User: What surface of the target does this binder cover?

Reply: The target is a bacterial tryptophan--tRNA ligase. The 70-residue minibinder lays its first and third helices against a helix near the target's N-terminus, also reaching a neighbouring helix and a stretch from much later in the chain. Every structure and outcome here comes from computation, with nothing measured at the bench.

User: The target sequence is: MTQTPEPTAPTKAEEALAGATSGASLARSMARSTEIEADLDVNPGRYRMLTGVRPTGNMHLGHYFGTMHSWAKIQDRGVDTWILVADYQVITDRDGVGPIRERVLSLVADSLAVGVDPERSTIFAHSAVPEENQLMLPFLSLVTESELHRNPTVKSELEATDGRAMTGLMLTYPVHQAADILFCQANLVPVGKDQLPHLEQARLIAQRFDKRYGRAVKEHPVFRRPEALLSEAPLLLGLDGEKMSKSRHNTIELRMSADETAKALKKAKTDSERVITYDPVGRPEVANLLTLASLCGAGTPEEIAERIGDGGAGTLKKVTTEAVNEFFAPIRARRAELAANEDYLLQVLHTGNERARAVASQTLDAVRTAMHMDY

The starting binder is: MKDYRYDNMLRYLNYLYEFFKTDGKPNKEDRKEFAEMMKLFREYSRGGDEKAFRELRDRFIKLMEKFLKR

Folding the sequences together gives this model.
């Protein structure tokens, strides 16, 4: 198609949203992410990274190896690192907030324990940043109902809710996520493949804002283009072989002791084969323990399996327990100190909220000026 | 490996492998280059060789540029 799309036909933007995870579009994201990774060695100060977590439960090893393990490393490379506590997004797919205060403070403790430095990075809760949330209304005017319905990540989350109705928030939360990214001028977002449509939505909102309103301000575009750091979590299962879930009690949480970890791993599901091999398709529970030990520094899954040989599942559990406990010992020591000091955790969060509000106020001022709403 | 860069590169190489099987239409030189990149990845994963990782990264960028140009 060499012609410019008609306004009433599917636009290039609508096609990009639908195809963000396929073929050449994914290849472009991988290539761009690799270029950015190289640029971080030279120009880390050019980047502000926004990443976030919904405080829906205690952080576990899936959260750690899926996302949290990169936060301190990217911070330490010199990237201005912003960690969103997405407390408003808890109600996207749930009827209530649960013990939200406890979960938020636990997330702050976990973030600090994994090496996030609150003097170098910003930890904030977007519910405490009204200026950011105010952006959602003008942003809603820049997306169509069709675009929101076609977002494959929204469809996937709705399907996971087992028959919940499509609420207004469920349909529109990608616009709220765009505000989460754009308000702080973030230009780097670690996302998995399945989250690329949300990032593309944020880019589209930023582009449409500039096209419609940018001529009114000298310093445009108002928002920096957020780039993906395409990040994929290792596949980890719960200790029972199922998807990790707090309600199944099949996870190892960051707050657990070495003894609690050993007890949990003693009960881990395996199979009856005495010879340990790395076979993720045929022996997923054994492969899961090998993967966990490998992530904790015990070697490759194949090397660990070879060393165990015919030592059986009991030896595998022992090796995995030792690797996990050794790897997390310094994190656990730091977390224990932090958990004993709730006032400090609140201070970290309040300081991050204040920084986020200051930045959000500047962004909102620019938006109001661009829209001639700066009364 | 404890580094998020290992996890990301593993996934990128897997996606490139799948791309070659479907839409990529690699020639013989592309397949040879992919094999060299896999060697570098194994060197990195076994010993944390930063030089191997940086070379792999540069080769990945160049190969993807070839497939993304028209």
């Amino acid at each position: 198609m060499t012609q410019t799309p008609e306004p009433t036909a599917p636009t290039k933007a609508e096609e990009a949203l639908a195809g963000a995870t396929s073929g050449a579009s994914l290849a472009r994201s991988m290539a761009r992410s690799t270029e950015i990774e190289a640029d971080l060695d030279v120009n880390p100060g050019r980047y502000r990274m926004l990443t976030g977590v919904r405080p829906t439960g205690n952080m576990h090893l899936g959260h750690y190896f899926g996302t949290m393990h990169s936060w301190a490393k990217i911070q330490d490379r010199g990237v201005d690192t912003w960690i969103l506590v997405a407390d408003y997004q808890v109600i996207t797919d749930r009827d209530g907030v649960g013990p939200i205060r406890e979960r938020v403070l636990s997330l702050v403790a976990d973030s600090l324990a994994v090496g996030v430095d609150p003097e170098r990075s910003t930890i904030f809760a977007h519910s405490a940043v009204p200026e950011e949330n105010q952006l959602m209304l003008p942003f809603l005017s820049l997306v169509t109902e069709s675009e929101l319905h076609r977002n494959p990540t929204v469809k996937s989350e709705l399907e996971a809710t087992d028959g919940r109705a499509m609420t207004g928030l469920m349909l529109t939360y990608p616009v709220h996520q765009a505000a989460d990214i754009l308000f702080c001028q973030a230009n780097l977002v670690p996302v998995g493949k399945d989250q690329l449509p949300h990032l593309e939505q944020a880019r589209l909102i930023a582009q449409r804002f500039d096209k419609r309103y940018g001529r009114a301000v000298k310093e445009h575009p108002v928002f920096r283009r957020p780039e993906a750091l395409l990040s994929e979590a290792p596949l980890l299962l719960g200790l029972d072989g199922e998807k990790m879930s707090k309600s199944r009690h099949n996870t190892i949480e960051l707050r657990m002791s070495a003894d609690e970890t050993a007890k949990a791993l003693k009960k881990a599901k395996t199979d009856s084969e005495r010879v340990i091999t790395y076979d993720p398709v045929g022996r997923p529970e054994v492969a899961n323990l090998l993967t966990l030990a490998s992530l904790c520094g015990a070697g490759t899954p194949e090397e660990i399996a070879e060393r165990i040989g015919d030592g059986g599942a009991g030896t595998l559990k022992k090796v995995t327990t030792e690797a996990v406990n050794e790897f997390f010992a310094p994190i656990r020591a730091r977390r224990a100190e932090l958990a004993a000091n709730e006032d400090y955790l609140l201070q970290v969060l309040h300081t991050g909220n204040e920084r986020a509000r200051a930045v959000a106020s500047q962004t909102l001022d620019a938006v109001r000026t661009a829209m001639h709403m700066d009364y | 490996m404890k580094d998020y860069r290992y996890d990301n590169m593993l996934r990128y190489l897997n996606y490139l492998y799948e791309f070659f099987k479907t839409d990529g239409k690699p020639n013989k030189e592309d397949r040879k280059e992919f094999a060299e990149m896999m060697k570098l990845f194994r060197e990195y994963s076994r010993g944390g060789d930063e030089k191997a990782f940086r070379e792999l990264r540069d080769r990945f960028i160049k190969l993807m540029e070839k497939f993304l140009k028209r």

The first candidate makes Arg5→His, Ser45→Gly, Phe53→Leu and Glu65→Tyr. Binder Arg5 rests against target Glu37, which Phe53 only grazes. Ser45 has no lasting contact, and binder Glu65 sits near the like charge of target Glu35. Should I worry about binding?

Reply: No, it is predicted to improve, and this becomes the running best. Tyr65 lies against target Ala31 and Glu35, hydrogen bonding to the latter. His5 just brushes target Asp41 and Arg77, while Gly45 and Leu53 make no stable contact. The pose shifts: binder Tyr12 gains target Ser33 and Thr34, and binder Tyr4 trades target His69, Ser70 and Ile74 for Glu37. Replacing charge repulsion with a hydrogen bond plausibly helps, but no single substitution can be credited.

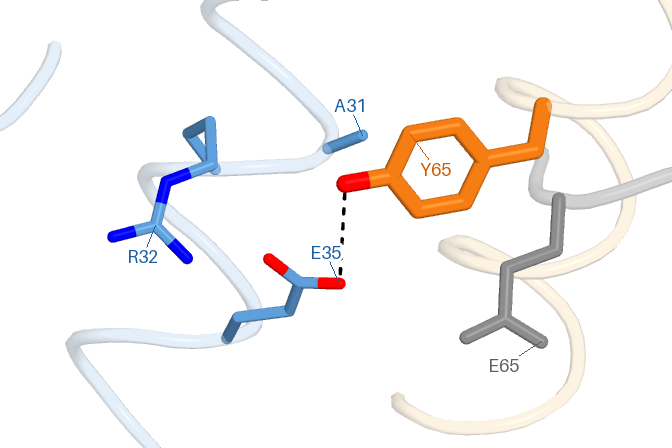
Glu65→Tyr beside target Ala31, Arg32 and Glu35, with the old side chain gray, the new one orange and target residues blue. The close-ups each come from a single predicted structure, whose polar contacts are dashed; some don't hold up in repeat predictions, and the text doesn't count them.

User: Binder Leu68, in the third helix, touches target Ala24, Ala27 and Arg28. What would you expect from Leu68→Ala?

Reply: Expect stronger binding, probably, so it is carried forward. Ala68 gives up Ala24, keeps the other two, and hydrogen bonds to Arg28 through its backbone. Elsewhere, binder Tyr4 gains a hydrogen bond to target Arg77, while binder Tyr15 and Asp23 lose theirs to target Glu232 and Gly23. The smaller side chain may let this end of the helix settle closer.

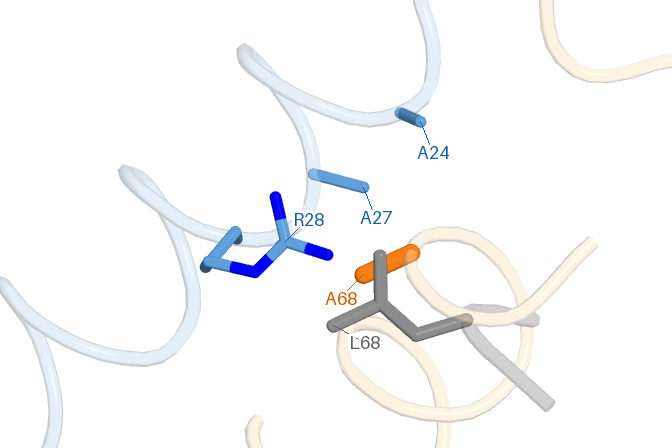
Leu68→Ala beside target Ala24, Ala27 and Arg28.

User: Next door, binder Lys69 has no lasting contact with the target. Does Lys69→Glu weaken or strengthen the grip?

Reply: Neither, the predicted grip is essentially unchanged, and the running best keeps lysine. A few contacts shift elsewhere, but Glu69 also stays clear of the target, which probably explains why reversing the charge matters so little.

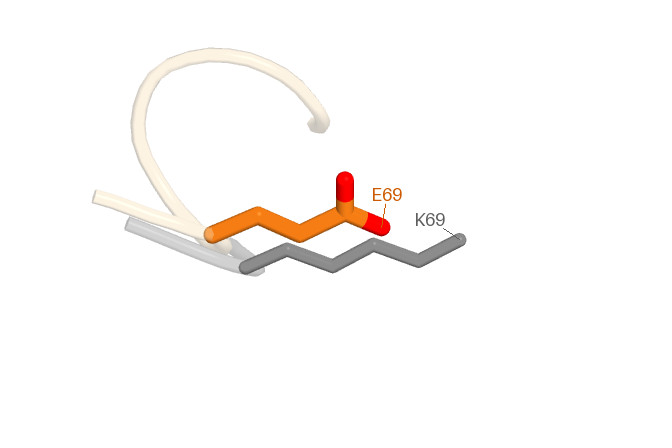
Lys69→Glu, with no target residue near enough to draw.

User: Binder Asn8 touches target Glu37, binder Phe19 meets target Gly23 and Met30, and binder Phe60 meets target Met30 and Thr34. In short, what is the expected effect of Asn8→Val, Phe19→Tyr and Phe60→Tyr together?

Reply: They are expected to enhance binding, and all three join the running best. Val8 and Tyr60 keep the same partners. Tyr19 does too, adding target Leu26 and Ala27 and a hydrogen bond to the Gly23 backbone. Binder Tyr12 also gains a hydrogen bond to target Ser33. Tyrosine preserves the ring while offering a hydroxyl to exposed backbone, which may suit position 19, though its contribution is not isolated.

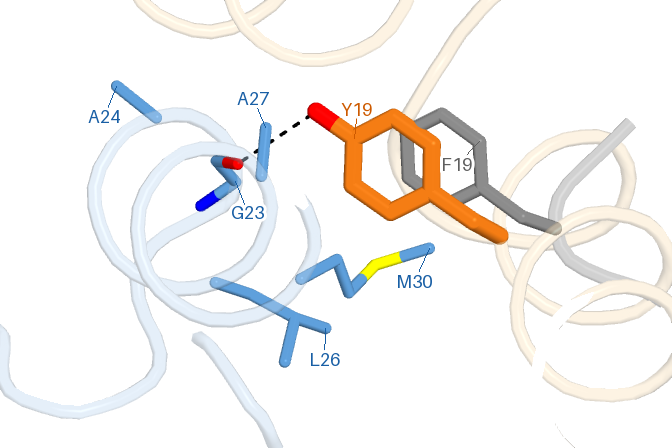
Phe19→Tyr beside target Gly23, Leu26, Ala27 and Met30.

User: Binder Tyr15, in the first helix, now lies against target Lys193, Leu230 and Glu232, hydrogen bonding to the Glu232 backbone. Assume Tyr15→Met is introduced. Is binding predicted to drop?

Reply: No, it is predicted to rise, and Met15 is kept. It loses Lys193 and the hydrogen bond, but retains Leu230 and Glu232 and reaches target Met30. Binder Arg11 gains a hydrogen bond to target His69 and contact with Pro234. A flexible, nonpolar side chain may fit between Met30 and Leu230 better than a rigid ring does.

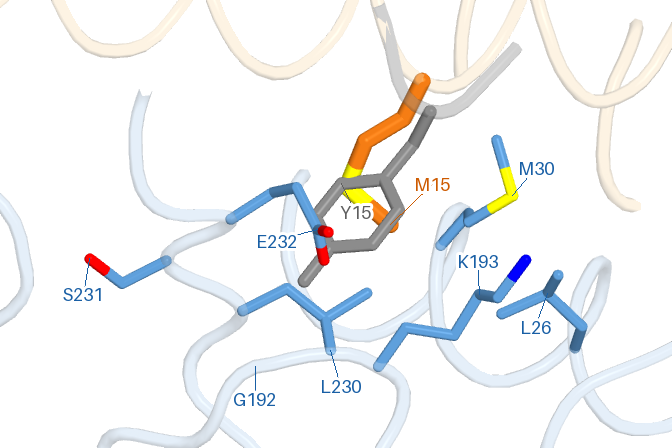
Tyr15→Met beside target Met30, Lys193, Leu230 and Glu232.

User: Binder Lys21 is in the same helix but does not engage the target. Should I worry that Lys21→Arg might wreck binding?

Reply: No, in the predictions it leaves binding alone, and it is not adopted. Binder Tyr4 picks up target Ser70, but Arg21 finds no partner, as might be expected when one positive residue replaces another outside the interface.

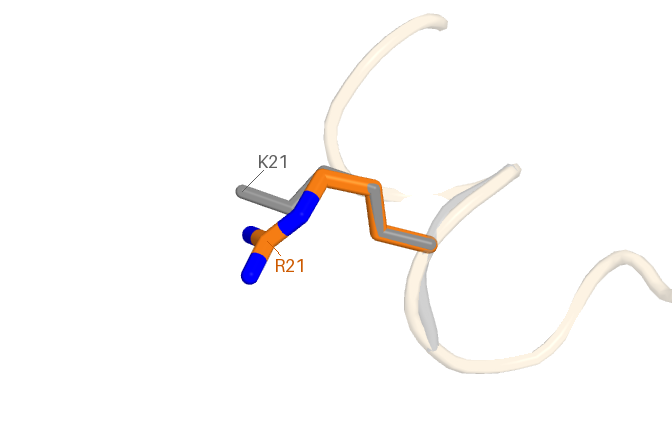
Lys21→Arg, with no target residue within drawing distance.

User: Binder Arg11 hydrogen bonds to target His69 and the backbones of Phe65 and Glu232, and leans on Pro234. What would you expect from Arg11→Met?

Reply: Expect roughly unchanged binding, so the running best stands. Met11 makes none of those hydrogen bonds and rests against target Ser231 and Glu232. Arginine's bonds may barely repay the cost of taking its charged group out of water, or the new packing may compensate.

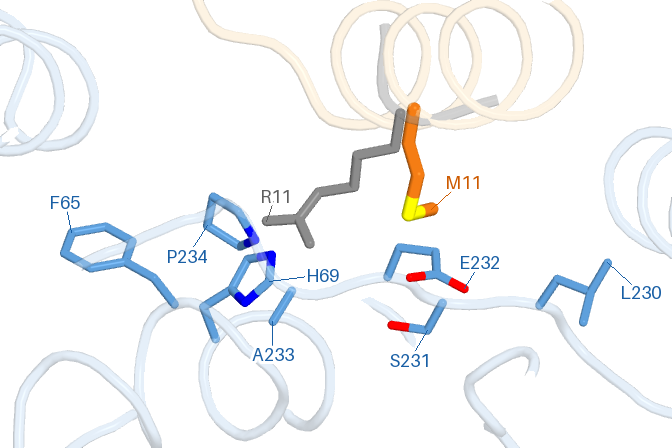
Arg11→Met beside target Phe65, His69, Ser231, Glu232 and Pro234.

User: Binder Tyr12 touches target Ser33, Thr34, Glu37 and Leu230, hydrogen bonding to Ser33 and the Leu230 backbone. Met15 meets target Met30, Leu230 and Glu232, and Ile61 meets target Thr34 and Glu35. Do Tyr12→Phe, Met15→Phe and Ile61→Val together weaken or strengthen the grip?

Reply: They weaken the predicted grip, and the candidate is dropped. Phe12 still touches Ser33, Thr34 and Glu37 but loses Leu230 and the hydrogen bonds. Phe15 loses Met30, while Val61 keeps its partners. The missing hydroxyl, which links separate stretches of the target, is a likely cause, though the ring at position 15 could share the blame.

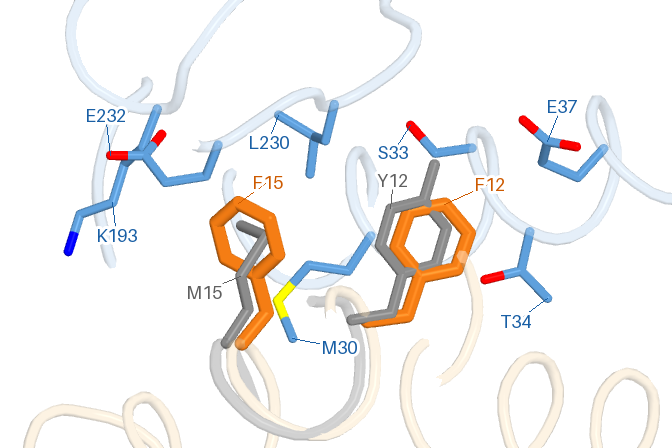
Tyr12→Phe and Met15→Phe beside target Met30, Ser33, Glu37, Leu230 and Glu232.

User: Back to binder Arg11, with its links to target Phe65, His69, Glu232 and Pro234. Briefly, what is the expected effect of Arg11→Ser?

Reply: It is expected to have essentially no effect, and arginine stays. Ser11 keeps only the hydrogen bond to the Glu232 backbone, and binder Met15 slips off target Met30. With both serine and methionine tolerated, arginine's network seems to add little net benefit.

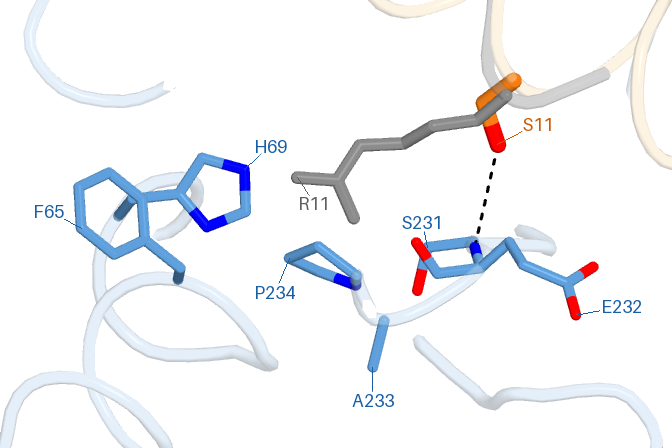
Arg11→Ser beside target Phe65, His69, Glu232 and Pro234.

User: Assume Ile61→Val is introduced alone, where the binder's third helix meets target Thr34 and Glu35. Is binding predicted to drop?

Reply: No, it is predicted to stay level, and the running best retains isoleucine. Valine, similarly branched but a carbon shorter, reaches the same residues. That suggests the earlier loss comes from Tyr12→Phe, Met15→Phe or both.

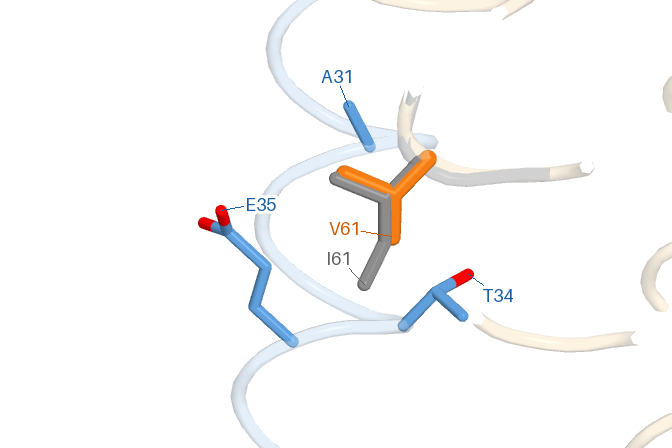
Ile61→Val beside target Ala31, Thr34 and Glu35.

User: Another candidate combines Asp7→Ser, Tyr12→Asn, Met15→Tyr and Arg57→Tyr. Binder Asp7 grazes target His69, while Tyr12 and Met15 both span from the target's N-terminal helix to Leu230. Binder Arg57 touches target Thr34 and Ala38 and forms a salt bridge with Asp41, though near the like charge of Arg77. Should I be worried?

Reply: Yes, binding is predicted to worsen greatly, and none of these is kept. The binder cannot be placed on the target reliably, so there are no new contacts to interpret. Losing the ring at position 12 and the salt bridge at 57 could both hurt, and Met15→Tyr reverses an earlier gain, but their shares cannot be separated.

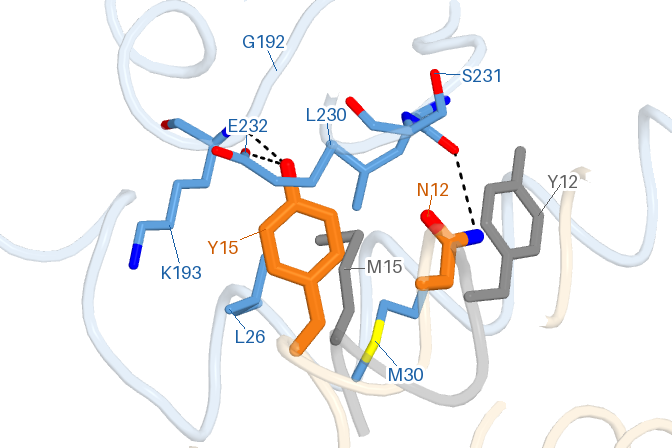
Met15→Tyr and Tyr12→Asn with target Leu26, Met30, Lys193, Leu230 and Glu232.

User: Binder Tyr4, early in the first helix, hydrogen bonds to target Glu37 and lies against Lys73 and Arg77. What would you expect from Tyr4→Trp?

Reply: Expect about the same binding, leaving the running best as it is. Trp4 keeps Lys73 and Arg77 and adds target Ser70, but loses the Glu37 bond, and binder Arg11 leaves target Pro234. The broader ring may offset those losses.

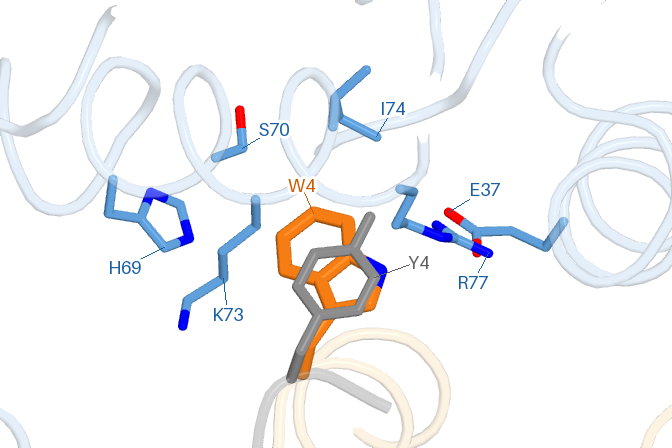
Tyr4→Trp beside target Glu37, Ser70, Lys73 and Arg77.

User: With binder Met15 against target Met30, Leu230 and Glu232, does Met15→Leu weaken or strengthen the grip?

Reply: Neither, the computed grip hardly changes, so methionine remains. Leu15 keeps Met30 and Glu232 but loses Leu230, while binder Leu16 gains contact with Met30. Another nonpolar side chain without a ring apparently serves about as well.

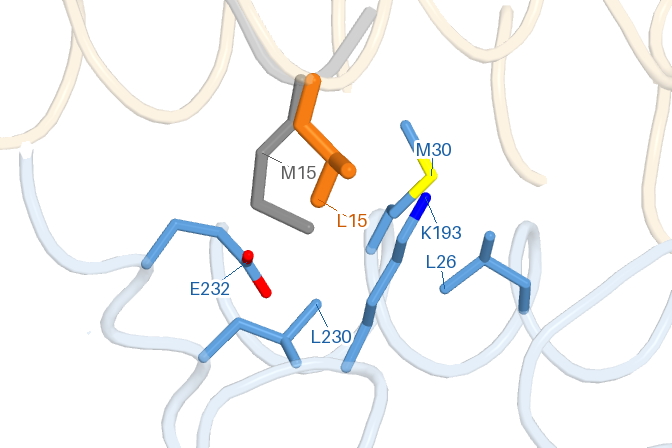
Met15→Leu beside target Leu26, Met30, Leu230 and Glu232.

User: Which design is best overall?

Reply: It is the one carrying Arg5→His, Asn8→Val, Tyr15→Met, Phe19→Tyr, Ser45→Gly, Phe53→Leu, Phe60→Tyr, Glu65→Tyr and Leu68→Ala. It is predicted to bind far better than the start, with a confidently modelled interface.

Its sequence is: MKDYHYDVMLRYLNMLYEYFKTDGKPNKEDRKEFAEMMKLFREYGRGGDEKALRELRDRYIKLMYKFAKR

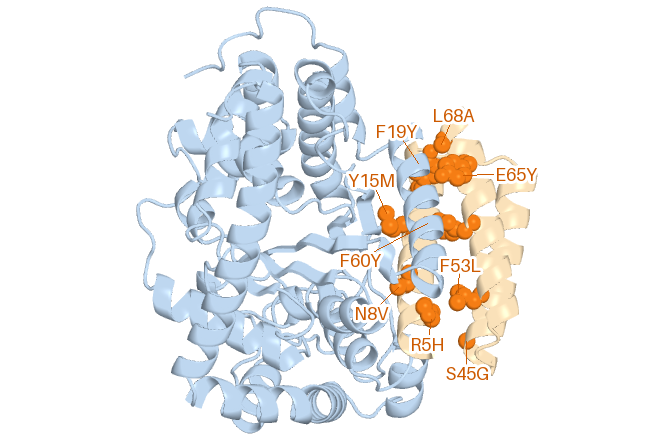
The final complex, with the target pale blue, the binder pale orange and side chains that differ from the start as orange spheres.

User: What does this target want from a binder?

Reply: The predictions favor two helices covering the target from Gly23 to Asp41, with nonpolar packing around Met30 and Thr34. On the binder's first helix, they favor tyrosine at 12, bridging target Ser33 and Leu230, methionine or leucine at 15, and tyrosine at 19, reaching the target Gly23 backbone. On the third, the best design has Arg57 paired with target Asp41, an aromatic ring at 60, isoleucine at 61 (valine also serves), Met64 against target Met30 and Ala31, tyrosine at 65 and a small alanine at 68. Only the gains at 15 and 68 are isolated; the case for the others rests on contacts and combined substitutions.

Binder position 4 accepts tyrosine or tryptophan, and 11, 21 and 69 tolerate the substitutions tried. The predictions argue against tyrosine at 15 and, less directly, against phenylalanine there, a negative charge facing target Glu35, and giving up Tyr12 or the Arg57 salt bridge.